The starting design is a nanobody that sits against a CBS domain-containing protein from a Deltaproteobacteria bacterium. The structures and binding effects described here all come from calculation, and none has been measured.

Target: MYQNLNSKTSPSSETSHEISLVIGPTEVADVMTGKVVTLSPHHSFNDAANLMNDRYFRHCVVVDNQSKVVGVISDRDILRALARNPNSRSKSLDQIMTPNPITVKRRTPIIDAVSKILAKRINCLPVVEDDGSVCGIVTSTDLLKSYQQVLELVQKQGR

Starting nanobody: QVQLQESGGGLVQAGGSLRLSCAASGRTISTANMGWFRQAPGKEREFVATIDGEDDYKYYTDSVKGRFTISRDNAKNTVYLQMNSLKPDDTAVYYCAANFNKDIFFISESAYDYWGQGTQVTVSS

Predicted complex (target, then binder):
Amino acid sequence: MYQNLNSKTSPSSETSHEISLVIGPTEVADVMTGKVVTLSPHHSFNDAANLMNDRYFRHCVVVDNQSKVVGVISDRDILRALARNPNSRSKSLDQIMTPNPITVKRRTPIIDAVSKILAKRINCLPVVEDDGSVCGIVTSTDLLKSYQQVLELVQKQGR
Amino acid sequence: QVQLQESGGGLVQAGGSLRLSCAASGRTISTANMGWFRQAPGKEREFVATIDGEDDYKYYTDSVKGRFTISRDNAKNTVYLQMNSLKPDDTAVYYCAANFNKDIFFISESAYDYWGQGTQVTVSS
């Protein structure tokens, strides 16, 4: 458990009442999904679909030969590809993925990740190290779960 | 230092079976992502099978599903590839590979940091 920041200092007086500051997760690393499925651009649509179905993931990160993020593919991308052409199962991921996705880092503030998701109307952000290699993924669901945790802390702290 | 040593390759007739072993030393593989790759003459190395270090979830390339089984024996620090119903197209050098980051599950070659020397499998018609 966390931190109580607001200041306060005070007092024991019954007329004085300090609002306890709720301290929850602050950085992407605190809330991200650490287990990430990665594929290469030349893997098939079928590989992505099978892994999503088998592992209950909705997103896979596509990486190059140096583990640098080059794309992301979602179950929505899978559905879109099938809707356009049922024979898409043999297509390579570079033909159907979202290329060059917006990424964040472990220490990116959660509010900045939320802002990117909302402004760009996207549902996930790959998390990368300083060298560009993938280390996680943060999703809208992860962020909602972190918001739920904050709300629960507020309720328990009695304000 | 991590070392991977494959064994169990050889010559087998089509329809036959082989079991490949990959003994690891220098680090326990109990939570490692382990994979098998193969390289046929004149072709690029390709993914065959992987086993997840966290929950032993197994994934196979389409051409070997139902015929090959990857497994792990943590007491022996060894991963296996049981290959049944072998076909001449399975002829290749088979490589064992490891990634010790249990939080990442990969079928791509670039995800694996440690590689064995390879063992030859030849399937005659």
């Amino acid at each position: 458990m966390y931190q109580n920041l607001n200041s306060k200092t005070s007092p024991s007086s019954e007329t004085s009442h300090e609002i306890s500051l709720v301290i929850g997760p602050t950085e992407v690393a605190d809330v991200m999904t650490g287990k990430v499925v990665t594929l290469s651009p030349h893997h098939s649509f079928n590989d992505a679909a099978n892994l999503m179905n088998d592992r209950y993931f909705r997103h896979c990160v596509v990486v190059d030969n140096q583990s640098k993020v080059v794309g992301v593919i979602s179950d929505r991308d899978i559905l879109r590809a099938l809707a356009r052409n049922p024979n898409s199962r043999s297509k390579s991921l570079d033909q159907i993925m979202t290329p060059n996705p917006i990424t964040v880092k472990r220490r990116t503030p959660i509010i900045d990740a939320v802002s990117k998701i909302l402004a760009k109307r996207i549902n996930c952000l790959p998390v990368v190290e300083d060298d560009g290699s993938v280390c996680g993924i943060v999703t809208s669901t992860d962020l909602l779960k972190s918001y739920q945790q904050v709300l629960e802390l507020v309720q328990k702290q009695g304000r | 230092q991590v070392q991977l040593q494959e064994s169990g390759g050889g010559l087998v007739q089509a329809g036959g079976s082989l079991r490949l072993s990959c003994a690891a030393s220098g680090r326990t593989i109990s939570t490692a992502n382990m994979g098998w790759f193969r390289q046929a003459p004149g072709k690029e190395r390709e993914f065959v099978a992987t086993i997840d270090g966290e929950d032993d979830y197994k994934y196979y390339t389409d051409s070997v599903k139902g015929r090959f089984t990857i497994s792990r024996d943590n007491a022996k620090n060894t991963v296996y590839l049981q290959m049944n119903s072998l076909k001449p197209d399975d002829t290749a050098v088979y490589y064992c590979a490891a990634n010790f980051n249990k939080d990442i599950f990969f079928i791509s070659e670039s995800a694996y940091d440690y590689w064995g020397q390879g063992t030859q499998v030849t399937v005659s018609s």

Numbering is sequential along each chain and follows no antibody scheme. The binder's CDR3 pairs backbone to backbone with a target strand at Val36 and Thr38. Its CDR2 offers acidic side chains to target Lys35 and Arg55 and lays two tyrosines against a helix.

## Mutant 1

Problem: Binder Tyr57 rests on target Leu51, Asp54 and Arg55, hydrogen-bonding to the aspartate, while binder Phe105 pairs with the strand. What does Y57G/F105W do?

Solution: Predicted binding is far weaker, and no reliable pose emerges. Losing the tyrosine's contacts is a plausible cause, though the two replacements are not separated.

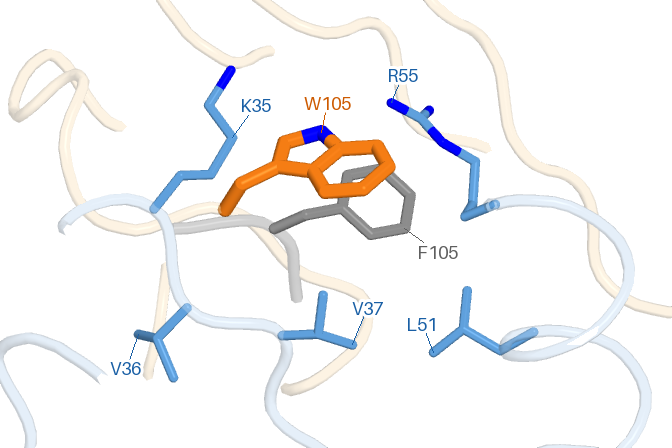
F105W near target Lys35, Val37 and Leu51, with the old side chain gray, the new one orange and target residues blue. Dashes in these pictures mark polar contacts in a single prediction; the text follows the consensus of the predictions, so the two can differ.

## Mutant 2

Problem: Binder Glu54 forms a salt bridge with target Lys35, and binder Phe106 leans on target Thr38. How does E54L/F106I fare?

Solution: It is predicted to bind worse, and its placement is uncertain. Leucine cannot form the salt bridge, which may contribute.

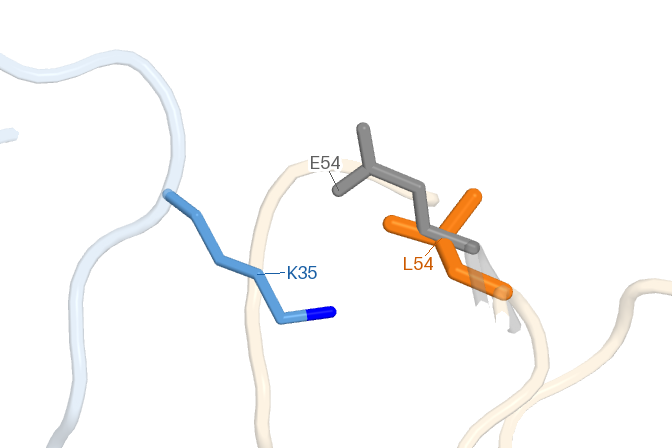
E54L beside target Lys35.

## Mutant 3

Problem: Binder Ser110 hydrogen-bonds to the target's Asp64 backbone and touches its Asn65; binder Ala111 grazes target Ser67. What follows from S110G/A111R?

Solution: The calculation favors it, and it replaces the start as the baseline. Gly110 has no lasting contact, and Arg111 only brushes target Thr38, Val63 and Ser67. However, binder Phe105 and Ser108 gain hydrogen bonds to target Thr38 and Ser40, respectively, so the benefit may come from the loop resettling.

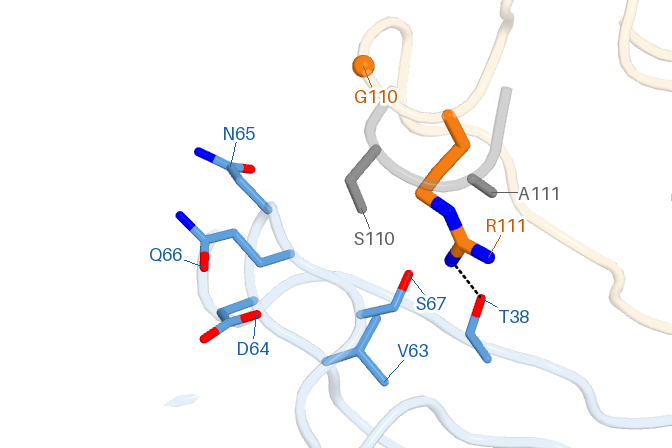
S110G/A111R near target Thr38, Asp64, Asn65 and Ser67.

## Mutant 4

Problem: Binder Asp103 pairs with the backbone of target Val36, and binder Phe106 now just skims target Thr38. Does D103N/F106G help or hurt?

Solution: This mutant is expected to be a stronger binder and becomes the baseline. Asn103 keeps the pairing and reaches target Gly34, while Gly106 still skims Thr38. Binder Asp52 regains a salt bridge to target Arg55, and binder Ile104 meets target Cys135. The ring at 106 seems dispensable, though neither replacement can be credited alone.

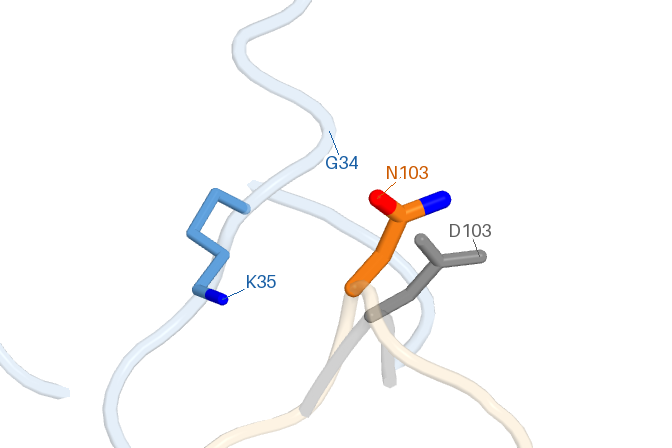
D103N beside target Gly34 and Lys35.

## Mutant 5

Problem: Binder Tyr57 lies across target Leu51, Asp54 and Arg55, while binder Lys102 hardly reaches target Lys35. What about Y57K/K102S?

Solution: It is strongly disfavored by the calculation. Ser102 makes a backbone hydrogen bond to target Lys35, but Lys57 touches only target Asp54, without the hydrogen bond. A flexible chain probably covers this helix less well than a flat ring.

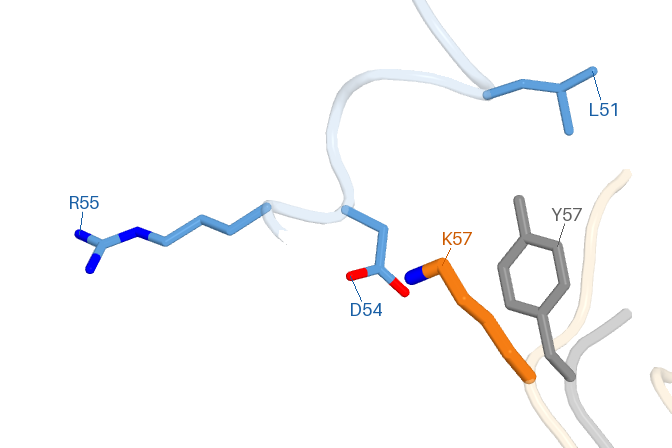
Y57K against target Leu51, Asp54 and Arg55.

## Mutant 6

Problem: Binder Ser108 nestles against target Thr38 and Leu39, hydrogen-bonding to Leu39 and Ser40, and Tyr57 holds the helix. How does Y57V/S108K compare?

Solution: Predicted binding is much weaker, with no dependable pose to inspect. Valine lacks tyrosine's reach and hydroxyl, and lysine may be too long for the serine's niche.

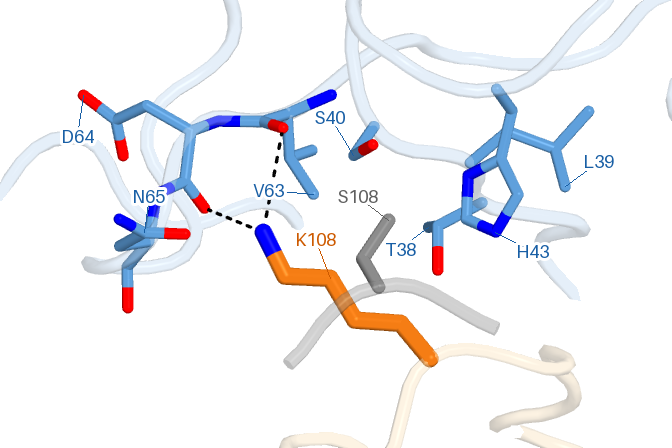
S108K among target Thr38, Leu39, Ser40 and His43.

## Mutant 7

Problem: Binder Ile107 pairs with the backbone of target Thr38 and rests on target Leu39, His43 and Asp47. What happens when it changes along with the helix-covering tyrosine, in Y57T/I107P?

Solution: The mutant is predicted to bind far worse and cannot be placed reliably. Proline has no backbone NH for strand pairing and threonine has no ring, so both loops may lose their hold.

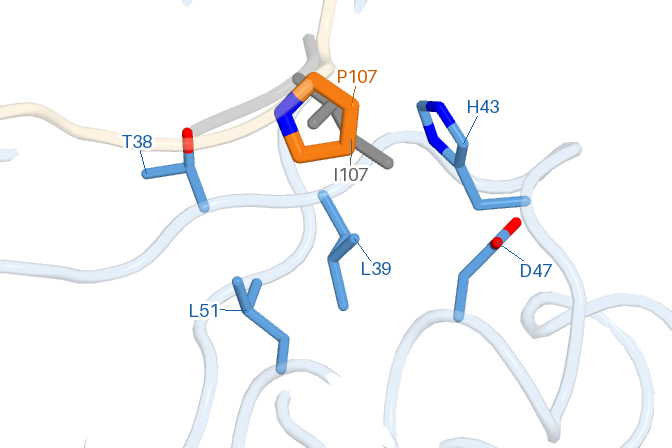
I107P near target Thr38, Leu39, His43 and Asp47.

## Mutant 8

Problem: Binder Glu54 bridges to target Lys35, and binder Phe105 pairs with target Val36 and Thr38. Binder Arg111 lies on target Thr38, Val63 and Ser67, hydrogen-bonding to the last. What does E54D/F105W/R111T bring?

Solution: Predicted binding is far stronger, and all three replacements enter the baseline. Binder Asp54 keeps the salt bridge, and Thr111 hydrogen-bonds to target Thr38. Trp105 retains the pairing while spreading over target Lys35, Val37 and Leu51. Its larger ring plausibly contributes, although the effect is not isolated, and F105W does not make up for Y57G in mutant 1.

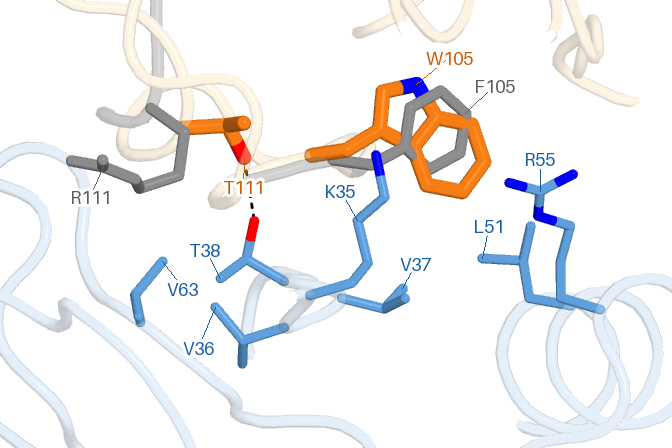
F105W/R111T with target Lys35, Val37, Thr38 and Leu51.

## Mutant 9

Problem: Binder Tyr57 contacts target Asp54 and Arg55, binder Asn103 pairs with target Val36, and binder Ile104 covers target Val36, Val134 and Cys135. Where does Y57D/N103D/I104T lead?

Solution: It is expected to be a much weaker binder. Asp57 and Asp103 gain salt bridges to target Arg55 and Arg106, respectively, but the bond to target Asp54 disappears and Asp103 nears the target's like-charged Glu129. Thr104 loses Val134 and Cys135. The new charge pairs apparently cannot repay these costs.

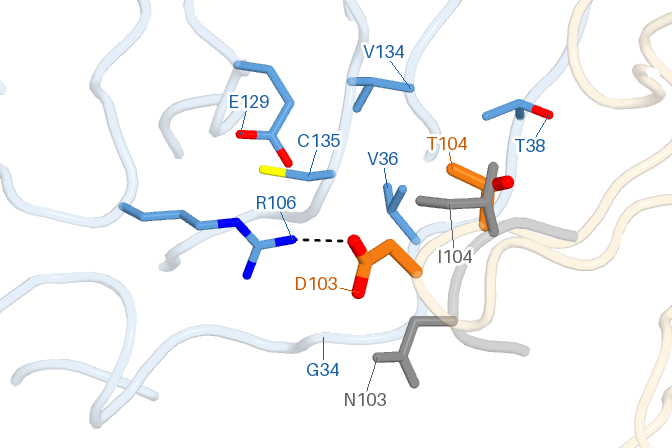
N103D/I104T near target Val36, Arg106, Glu129, Val134 and Cys135.

## Mutant 10

Problem: Binder Gly106 grazes target Thr38, and the backbone of binder Gly110 hydrogen-bonds to target Ser67. What is the effect of G106K/G110L?

Solution: The calculation heavily disfavors it and yields no trustworthy pose. Both positions carry side chains in the starting design, so glycine is not obligatory, but these particular ones may disturb the present loop.

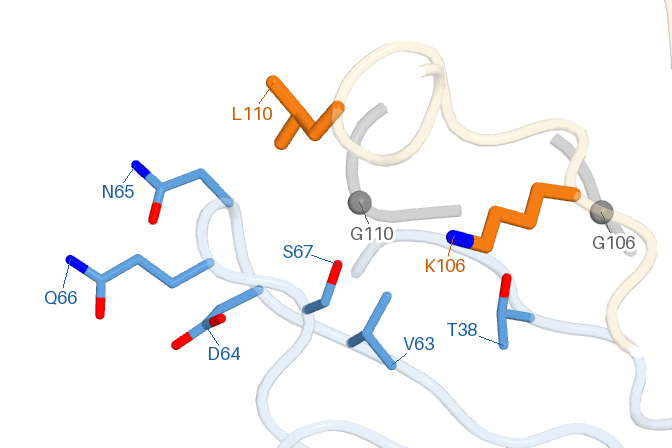
G106K/G110L near target Thr38, Asn65 and Ser67.

## Mutant 11

Problem: Binder Trp105 and Ile107 both pair with the strand, and their side chains cover target residues including Val37, Leu39 and Leu51. How does W105K/I107N perform?

Solution: It is predicted to bind much worse, and its position is unresolved. Polar side chains probably suit this largely nonpolar patch poorly.

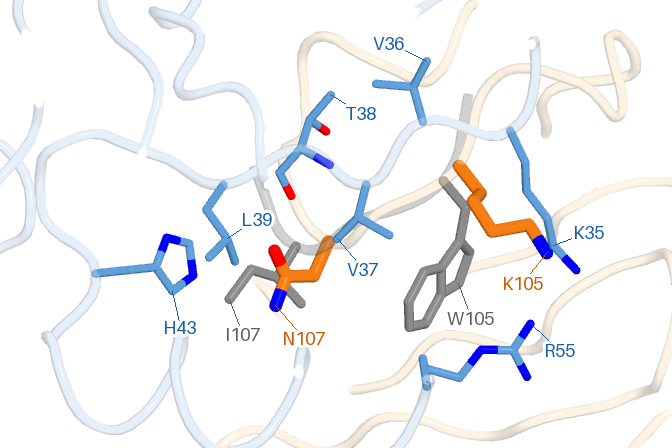
W105K/I107N along target Lys35, Val37, Leu39 and His43.

## Mutant 12

Problem: Binder Ser108 touches target Leu39 and hydrogen-bonds to target Ser40, while binder Glu109 leans on target Asn65. What comes of S108T/E109P?

Solution: A far weaker binder is expected. Thr108 still bonds to Ser40, but Pro109 makes only glancing contact, and binder Trp105 and Gly110 each lose a backbone hydrogen bond. Proline's rigidity or threonine's branching may distort the loop.

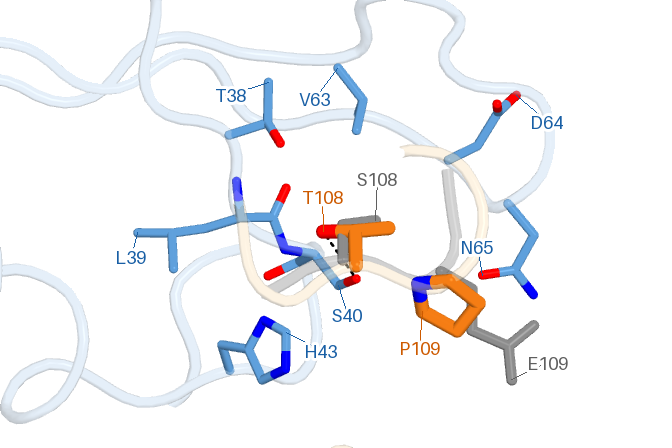
S108T/E109P beside target Leu39, Ser40, Val63 and Asn65.

## Mutant 13

Problem: Binder Asp55 bridges to target Arg55; binder Tyr59 hydrogen-bonds to target Asp47 and touches target Leu51. Which way does D55E/Y59K go?

Solution: Predicted binding is far weaker. Glu55 keeps its bridge, and Lys59 still touches Leu51 but trades the Asp47 bond for a salt bridge to target Asp54. Binder Ile107 also leaves Asp47, suggesting that coverage there matters more than another charge pair.

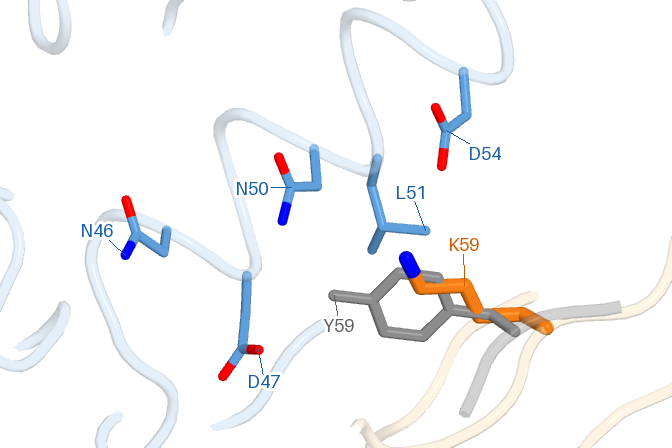
Y59K facing target Asp47, Leu51 and Asp54.

## Mutant 14

Problem: Binder Asp52 bridges to target Lys35 and Arg55, and binder Ile107 sits on target Leu39, His43 and Asp47. What does D52I/I107M change?

Solution: It is disfavored by the calculation. Met107 preserves the old contacts and adds target Leu51, whereas Ile52 finds no stable partner. The lost salt bridges are the likelier cause.

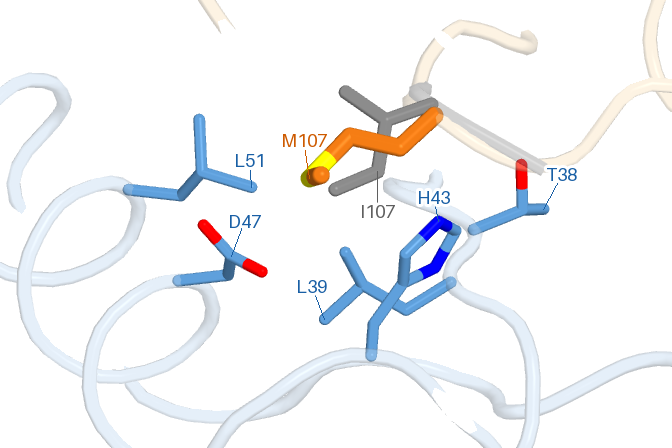
I107M against target Leu39, His43, Asp47 and Leu51.

## Mutant 15

Problem: Binder Asn103 pairs with target Val36, and binder Ser108 hydrogen-bonds to target Ser40. What should we expect of N103Y/S108A?

Solution: Predicted binding is about the same, so the baseline stays. Tyr103 keeps the backbone pairing. Ala108 loses the Ser40 bond but fits against target Thr38, Leu39 and Ser40 and pairs with the Thr38 backbone, which may compensate.

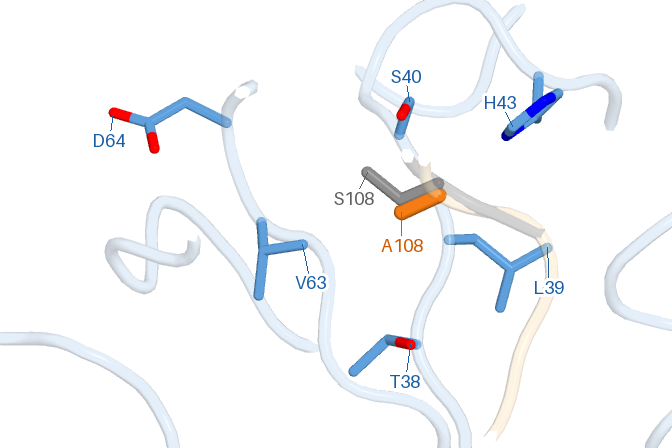
S108A beside target Thr38, Leu39 and Ser40.

## Mutant 16

Problem: Binder Ser108, Gly110 and Thr111 hydrogen-bond to target Ser40, Ser67 and Thr38, respectively. How does S108T/G110S/T111N turn out?

Solution: The mutant is predicted to bind far worse. Ser110 adds contacts with target Asp64, Asn65 and Ser67, and Asn111 keeps the Thr38 bond. However, Thr108 loses the Ser40 bond, and binder Trp105 and Ile107 each lose a backbone bond to Thr38. The local gains may come at the expense of strand pairing.

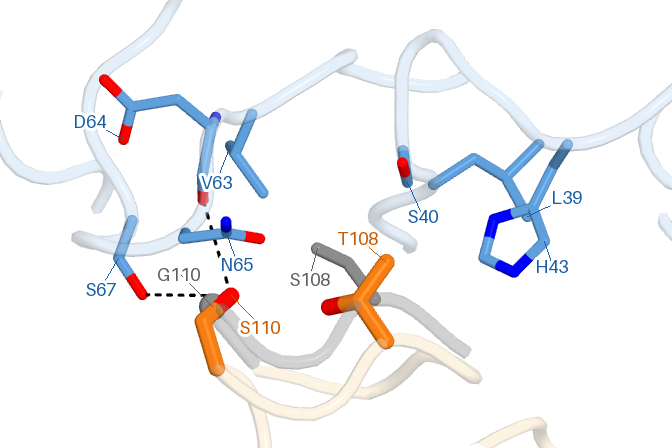
S108T/G110S near target Ser40, His43, Asp64 and Ser67.

## What the predictions favor

The best design overall is mutant 8, which differs from the start by E54D/D103N/F105W/F106G/S110G/A111T. It is predicted to bind far better than the start, with a confidently modelled interface.

Final nanobody: QVQLQESGGGLVQAGGSLRLSCAASGRTISTANMGWFRQAPGKEREFVATIDGDDDYKYYTDSVKGRFTISRDNAKNTVYLQMNSLKPDDTAVYYCAANFNKNIWGISEGTYDYWGQGTQVTVSS

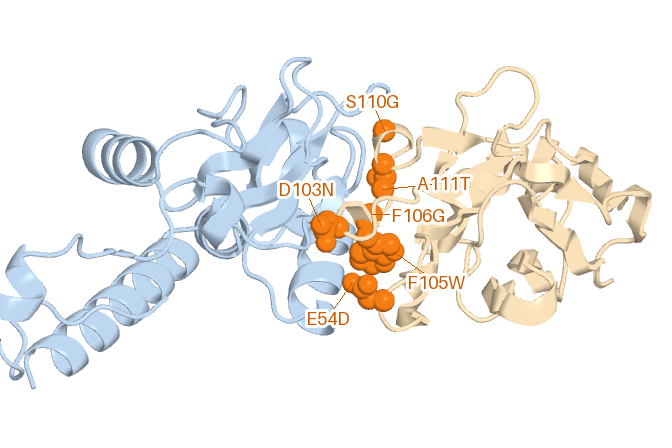
The final complex, with the target pale blue, the binder pale orange and side chains that differ from the start as orange spheres.

The predictions favor a CDR3 that pairs with target Val36 and Thr38 through its backbone and covers the neighboring surface with hydrophobic Ile104, Trp105 and Ile107. Small residues suit the positions around them: glycine at 106 and 110, serine or alanine at 108, and threonine at 111. Position 103 works mainly through its backbone and appears more tolerant.

In CDR2, they favor Tyr57 and Tyr59 against the helix, with aspartates at binder positions 52, 54 and 55 facing target Lys35 and Arg55. Every mutant that replaces Tyr57 is predicted to bind far worse.

Because the replacements come in groups, each single-position lesson is an inference. With that caution, the predictions argue against trading ring or hydrophobic contacts for charges, removing the CDR2 acids, introducing proline at 107 or 109, or enlarging position 108.